The target was the antirepressor protein C-terminal domain-containing protein from Bacillota.

Target sequence: MNDVLNVTATQIDDMKHCIGFAIQRVKRGKYKAYRNRYIASDDNRGWDDLVSKGLARKQSFKNGSGENPQLYYLSEEGFRFLGGLLEVKITEMD

Starting nanobody, numbered sequentially along the chain: QVQLVESGGGLVQAGGSLRLSCAASGSIFSDNFVGWYRQAPGKQRELVAAILEGGKIEYADSVKGRFTLSRDNAKNTVYLQMNSLKPEDTAVYYCNVIRVREYWGQGTQVTVSS

Backbone model:
């Protein structure tokens, strides 16, 4: 086992939600993702861990009122990692 | 395959206006993150304006009140209206879309002279 890519069940659920994954949409071992986004109201520890592991990226929308919304999304490596765990090939919907 | 093409950059005097366009070769702007970034020489690329989930538009503090982001889904185009331009707005401006993969345009140069 490669401990470098150790993630929690909650992180896996968040990655699935990020791309809209649903088992009923898997066809012939393939999932065609239609989105890649997770908006957090502030820095998110679980997502920041995924970023540090190269599985996700983030963009910050800090505003003048002190709000700190974050956009998280899967990297290419994140797609490969999640696809490996779910035993599906993840591609972009046409 | 989606391609993004920025246009509308150029040389303008301080206080002037420019309208940047980002045209897509396909319908990718609806319900996706759309952002305008800029990069000045020797600086990191920074977010200028974005359309977030739900259609909320956010602006960097440095451009609030001067820049307006808008989207025309029928034309597969987003716009950045830049008013009251300042020399510090000089940069290459990039259009970015995150549908599932990241898409970036080639950039368009904006130069604001004093």
């Amino acid at each position: 086992m490669n401990d470098v890519l150790n993630v929690t069940a909650t992180q896996i659920d968040d990655m699935k939600h990020c791309i809209g994954f649903a088992i009923q949409r898997v066809k012939r071992g393939k999932y065609k993702a239609y989105r890649n986004r997770y908006i957090a109201s502030d820095d998110n520890r679980g997502w920041d861990d995924l970023v540090s592991k190269g599985l996700a990226r983030k963009q910050s929308f800090k505003n003048g009122s002190g709000e700190n919304p974050q956009l998280y999304y899967l990297s290419e490596e994140g797609f490969r990692f999640l696809g490996g765990l779910l035993e599906v090939k993840i591609t972009e919907m046409d | 395959q989606v391609q993004l093409v920025e246009s509308g950059g150029g040389l303008v005097q301080a206080g002037g206006s420019l309208r940047l366009s980002c045209a897509a070769s396909g319908s990718i702007f609806s319900d996706n993150f759309v952002g305008w970034y800029r990069q000045a020489p020797g600086k990191q690329r920074e977010l200028v304006a974005a359309i977030l989930e739900g259609g909320k538009i956010e602006y960097a503090d440095s451009v609030k009140g001067r820049f307006t982001l808008s989207r025309d889904n029928a034309k597969n185009t987003v716009y950045l209206q830049m008013n009251s331009l300042k020399p510090e707005d000089t940069a290459v401006y990039y259009c970015n879309v995150i549908r599932v993969r990241e898409y970036w345009g080639q950039g368009t140069q904006v130069t604001v002279s004093s």

All structures and binding outcomes here were predicted from models of the complex, not measured.

The first step examined F33M with L52H, and predicted binding was diminished. The binder's F33 had rested against target F61 and L71, and its L52 against F61. The variant could not be placed reliably, perhaps because that hydrophobic patch was less well covered. The starting design remained the incumbent.

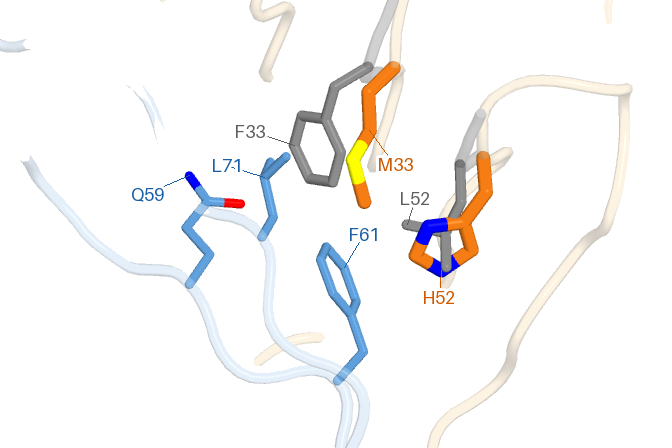
F33M and L52H near target Q59, F61 and L71, with old side chains gray, new ones orange and target residues blue. These views use one predicted model apiece and draw its polar contacts as dashes; some don't hold up in repeat predictions, and the text doesn't count them.

Once N32I, E53D and R99E were in the sequence, predicted affinity was far lower, and they were dropped. No dependable pose emerged. Binder N32 had grazed target R37 and E53 had leaned on it, while R99 had formed a salt bridge with target E92. Reversing that charge was a plausible culprit, though not isolated.

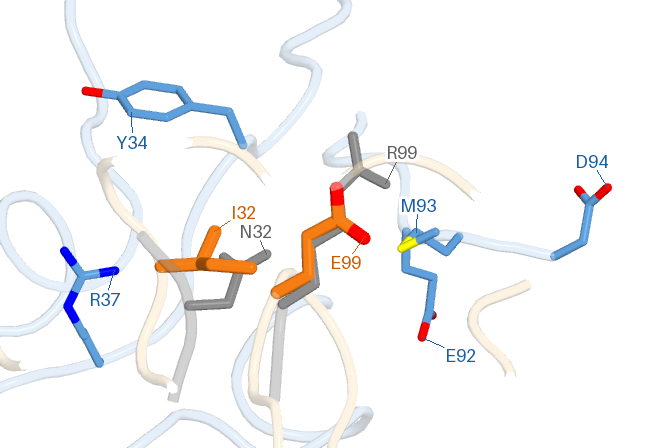
R99E and N32I with target Y34, R37, E92, M93 and D94.

With E53S introduced, predicted affinity rose, giving a new incumbent. Serine lay against target R37 as the glutamate had, and binder E58 newly met target F61. Those contacts did little to explain the gain.

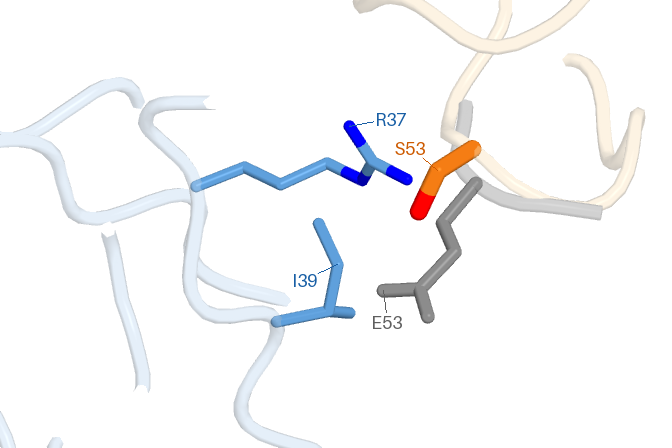
E53S beside target R37 and I39.

Upon F29N, L52I and E58M, the complex was predicted to form more readily, and all three were kept. Where F29 had lacked a partner, asparagine hydrogen-bonded to the backbone of target Y34. Residue 52 shifted from target F61 to I39. Methionine gave up E58's hydrogen bond to target N63 but covered F61 and P69, removing an acid from beside target E67. Any of these could have helped.

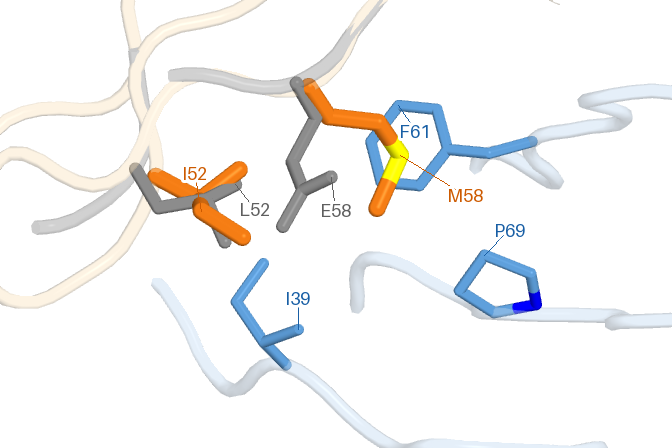
E58M and L52I with target I39, F61 and P69, the old binder overlaid on the new pose.

R99G with Y103L brought predicted affinity down, so the incumbent stood. Glycine kept a backbone hydrogen bond to target N36 but lost arginine's salt bridge to E92 and its bond to the M93 backbone. Leucine could not replace Y103's hydrogen bond to E92. The binder's CDR1 also lost its bonds to target Y34 and R37.

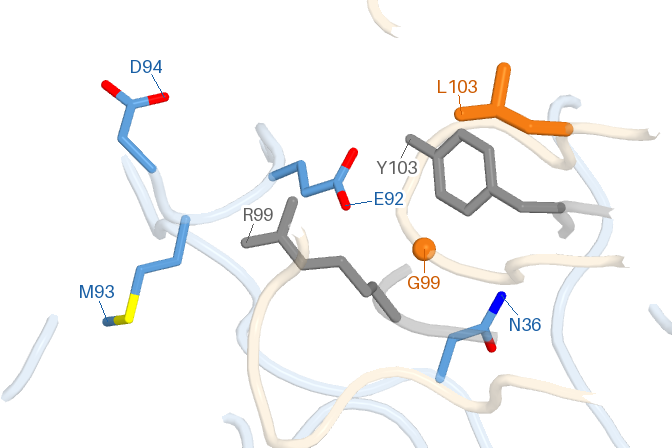
R99G and Y103L with target N36, E92, M93 and D94.

The I57T variant was predicted to bind about as well as the incumbent and was not adopted. Neither side chain at this CDR2 position made lasting contact with the target.

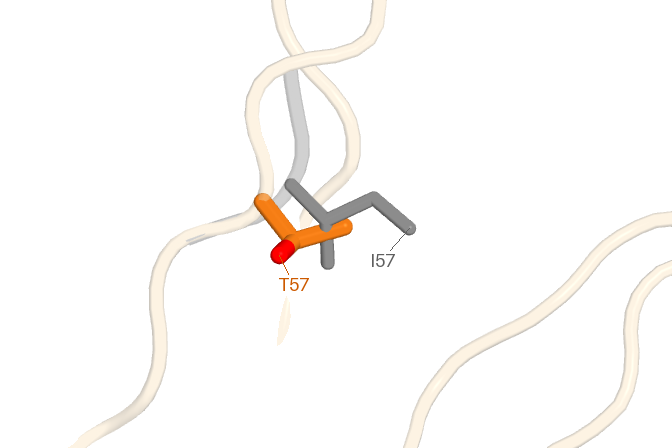
I57T, with no target residue close enough to draw.

The next step examined N32V with I98N, which greatly diminished predicted binding and were discarded. Binder N32 had by now been hydrogen-bonding to the backbone of target Y34, which a valine side chain cannot do. In CDR3, I98 had sat against target N36 and Y73, whereas the polar asparagine only skimmed that surface.

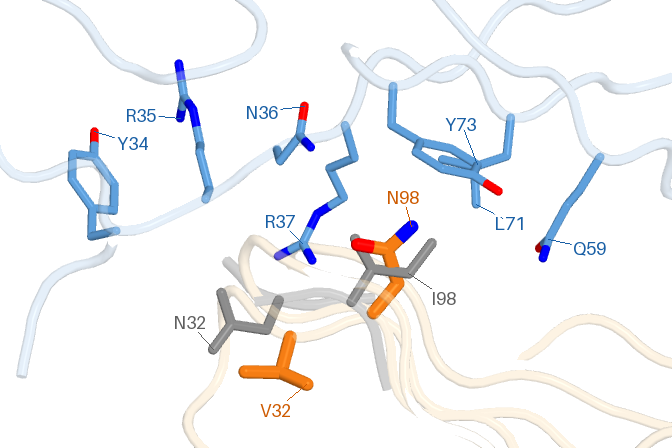
I98N and N32V with target Y34, N36, R37, L71 and Y73.

Once S30D, G55D and K56I were in place, predicted affinity was higher, and this became the incumbent. None of these positions steadily engaged the target before or after, so the contacts left the improvement unexplained.

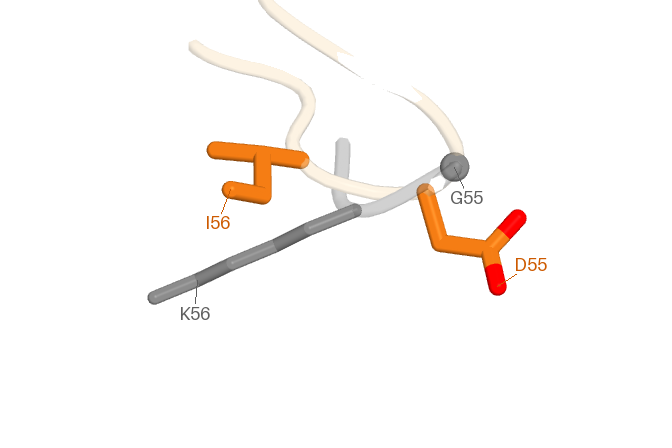
K56I and G55D, with no target residue within drawing range.

With N32Y introduced, predicted affinity fell sharply, and the edit was rejected. Tyrosine merely brushed target Y34, losing the bond to its backbone. Binder N29 lost its own bond there, and D31 came away from target Y34 and R35. This single edit suggested that the compact amide helped seat the whole of CDR1.

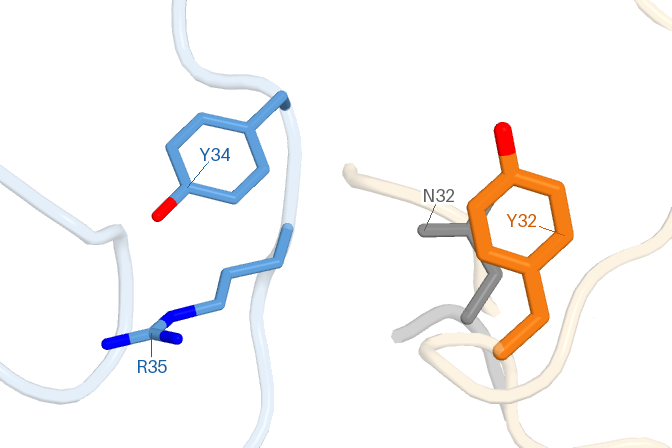
N32Y beside target Y34 and R35.

Upon N32Y with S53K, the modelled complex formed far less readily, leaving the incumbent in place. The bonds from binder N29 and N32 to target Y34 vanished again, and lysine, like serine, only grazed target R37. Since N32Y alone had been so costly, little could be concluded about the lysine.

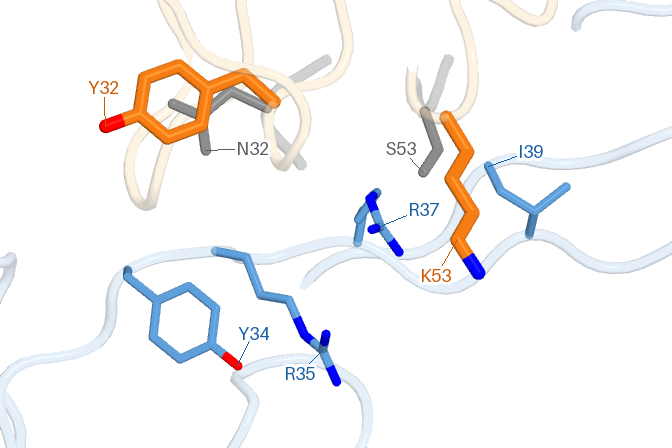
N32Y and S53K with target Y34, R35, R37 and I39.

D31W with Y103F sent predicted affinity steeply down and went no further. Binder D31 had lain against target Y34 and R35 and formed a salt bridge with R37, while tryptophan found no lasting partner. Phenylalanine, lacking Y103's hydroxyl, lost hold of target E92. Neighbouring hydrogen bonds to target Y34 and N36 went too.

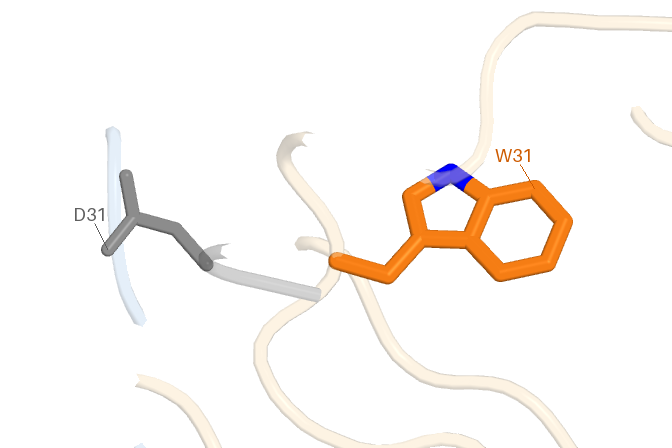
D31W, the old binder overlaid on the new pose, with no target residue near enough to draw.

The variant carrying N32M and F33E was predicted to be a much weaker binder and was set aside. Its pose was uncertain, but the edits removed the amide that bonded to target Y34 and put a charge in place of the ring that met target F61 and L71. Either could have been damaging.

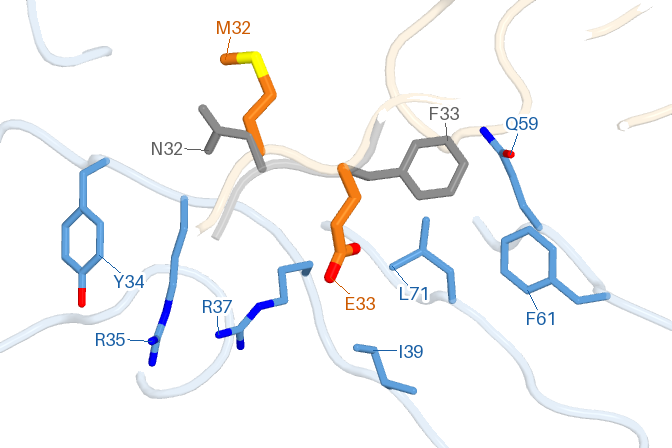
F33E and N32M overlaid on the earlier pose, with target Y34, R37, F61 and L71.

N32E and E102Y were examined next. Predicted binding was greatly diminished, and neither was kept. No trustworthy pose showed the new contacts. Besides giving up N32's bond to target Y34, the pair removed the CDR3 carboxylate that had hydrogen-bonded to target Q59 and Y73.

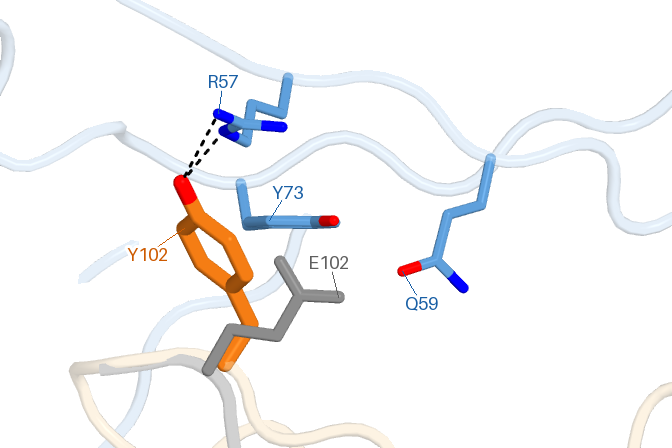
E102Y with target R57, Q59 and Y73.

Once F33I, S53T and Y103K were in the sequence, predicted affinity was lower, and the incumbent stayed. Isoleucine kept target L71 but traded F61 for R37, and threonine, much like serine, hardly reached the target. Lysine failed to take over Y103's bond to target E92, despite its complementary charge, and the backbones of binder V100 and R101 also let go of E92.

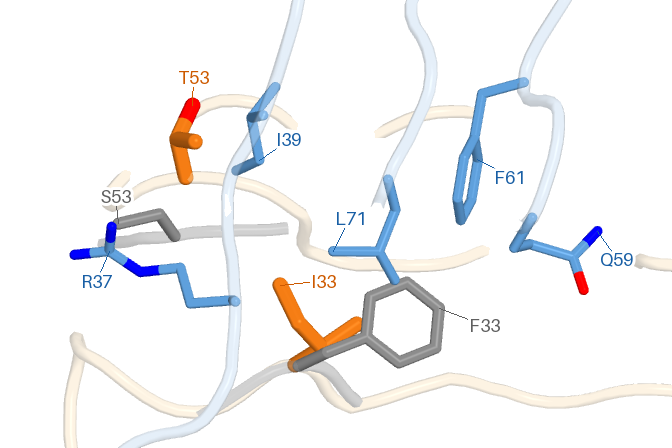
F33I and S53T with target R37, I39, F61 and L71.

With S27K and V100L introduced, predicted affinity rose, and both were carried forward. Residue 27 merely lost a glancing contact with target D94. Leucine kept valine's contacts with target A33, F79 and E92, and exchanged Y34 and R35 for N36, I90 and T91. Better filling of this pocket was the likelier cause, although the edits were not separated.

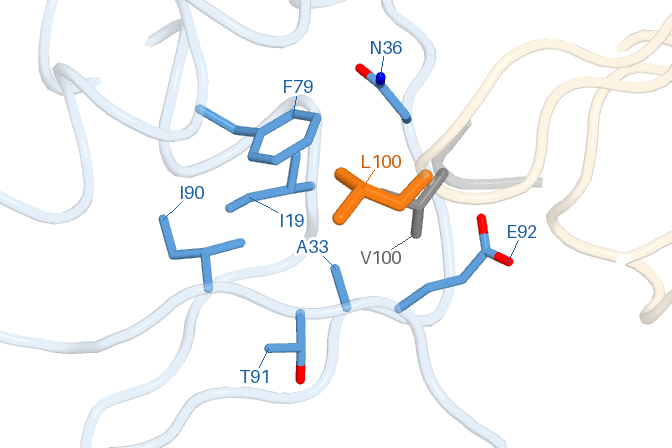
V100L among target I19, A33, N36, F79, I90, T91 and E92.

Upon I52R, R99K and R101P, the complex was predicted to form far less readily, and the edits were abandoned. The pose was unreliable, so explanations were tentative. Arginine put a charge where I52 had met target I39, and lysine might not have reproduced R99's bonds to target E92 and M93. Proline removed R101's salt bridge to target E76, along with its backbone NH.

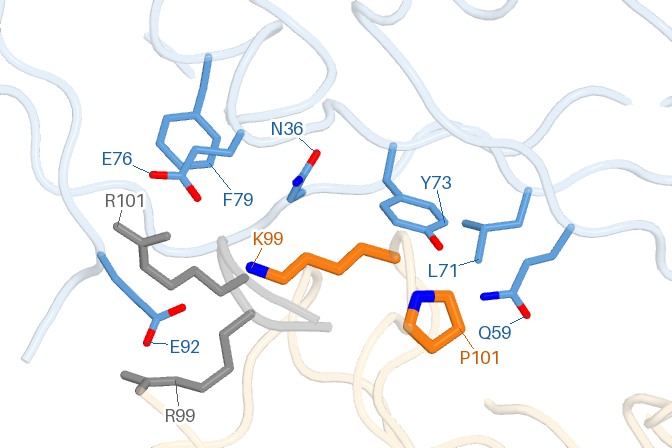
R99K and R101P overlaid on the earlier pose, with target N36, E76, F79 and E92.

L100I took predicted affinity sharply down and was not retained. Isoleucine preserved the backbone bonds to target N36 and E92 but lost leucine's packing against N36, I90 and T91. Like valine, it branches close to the backbone, which probably suited this pocket less well than leucine's more distant fork.

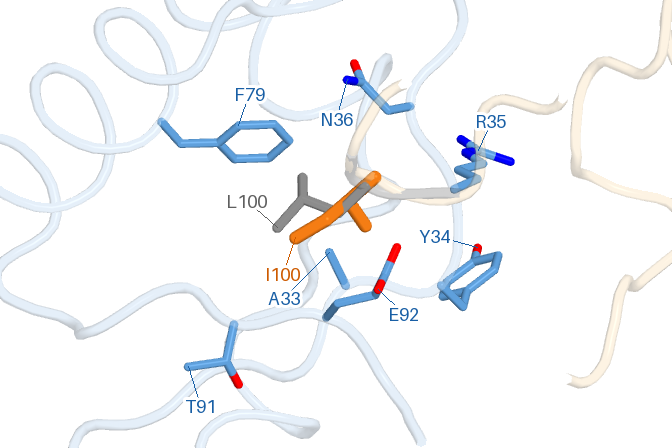
L100I with target A33, Y34, R35, N36, F79, T91 and E92.

The best design overall combined S27K, F29N, S30D, L52I, E53S, G55D, K56I, E58M and V100L. Its interface was modelled with confidence, and it was predicted to bind far better than the start.

Final sequence: QVQLVESGGGLVQAGGSLRLSCAASGKINDDNFVGWYRQAPGKQRELVAAIISGDIIMYADSVKGRFTLSRDNAKNTVYLQMNSLKPEDTAVYYCNVIRLREYWGQGTQVTVSS

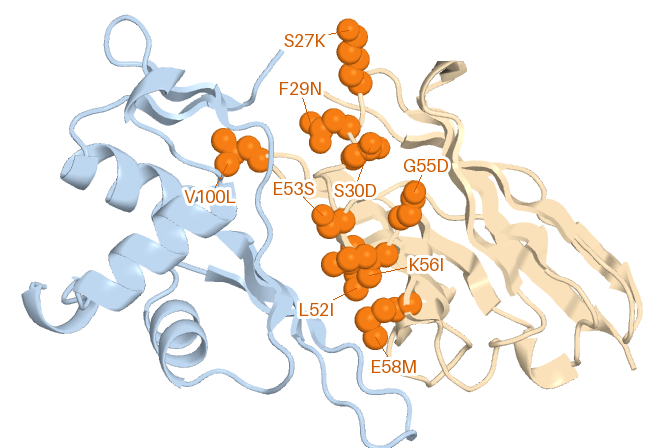
The final complex, with the target pale blue, the binder pale orange and side chains differing from the start as orange spheres.

The predictions favored a CDR3 with leucine at 100, in the pocket lined by target A33, F79 and I90. Around it, binder R99 and Y103 held target E92, R101 paired with E76, E102 engaged R57 and Y73, and I98 lay against N36 and Y73. In CDR1 they favored compact polar side chains: N29 and N32 for the backbone of target Y34, and D31 for target R37. Hydrophobic binder residues F33, L47 and M58 covered target F61, and I52 met I39, while serine was preferred to glutamate at 53.

The clearest edits to avoid were N32Y and L100I, each costly alone. Every variant that replaced N32, F33, R99 or Y103 was also predicted to bind worse, though mostly with other edits sharing the blame.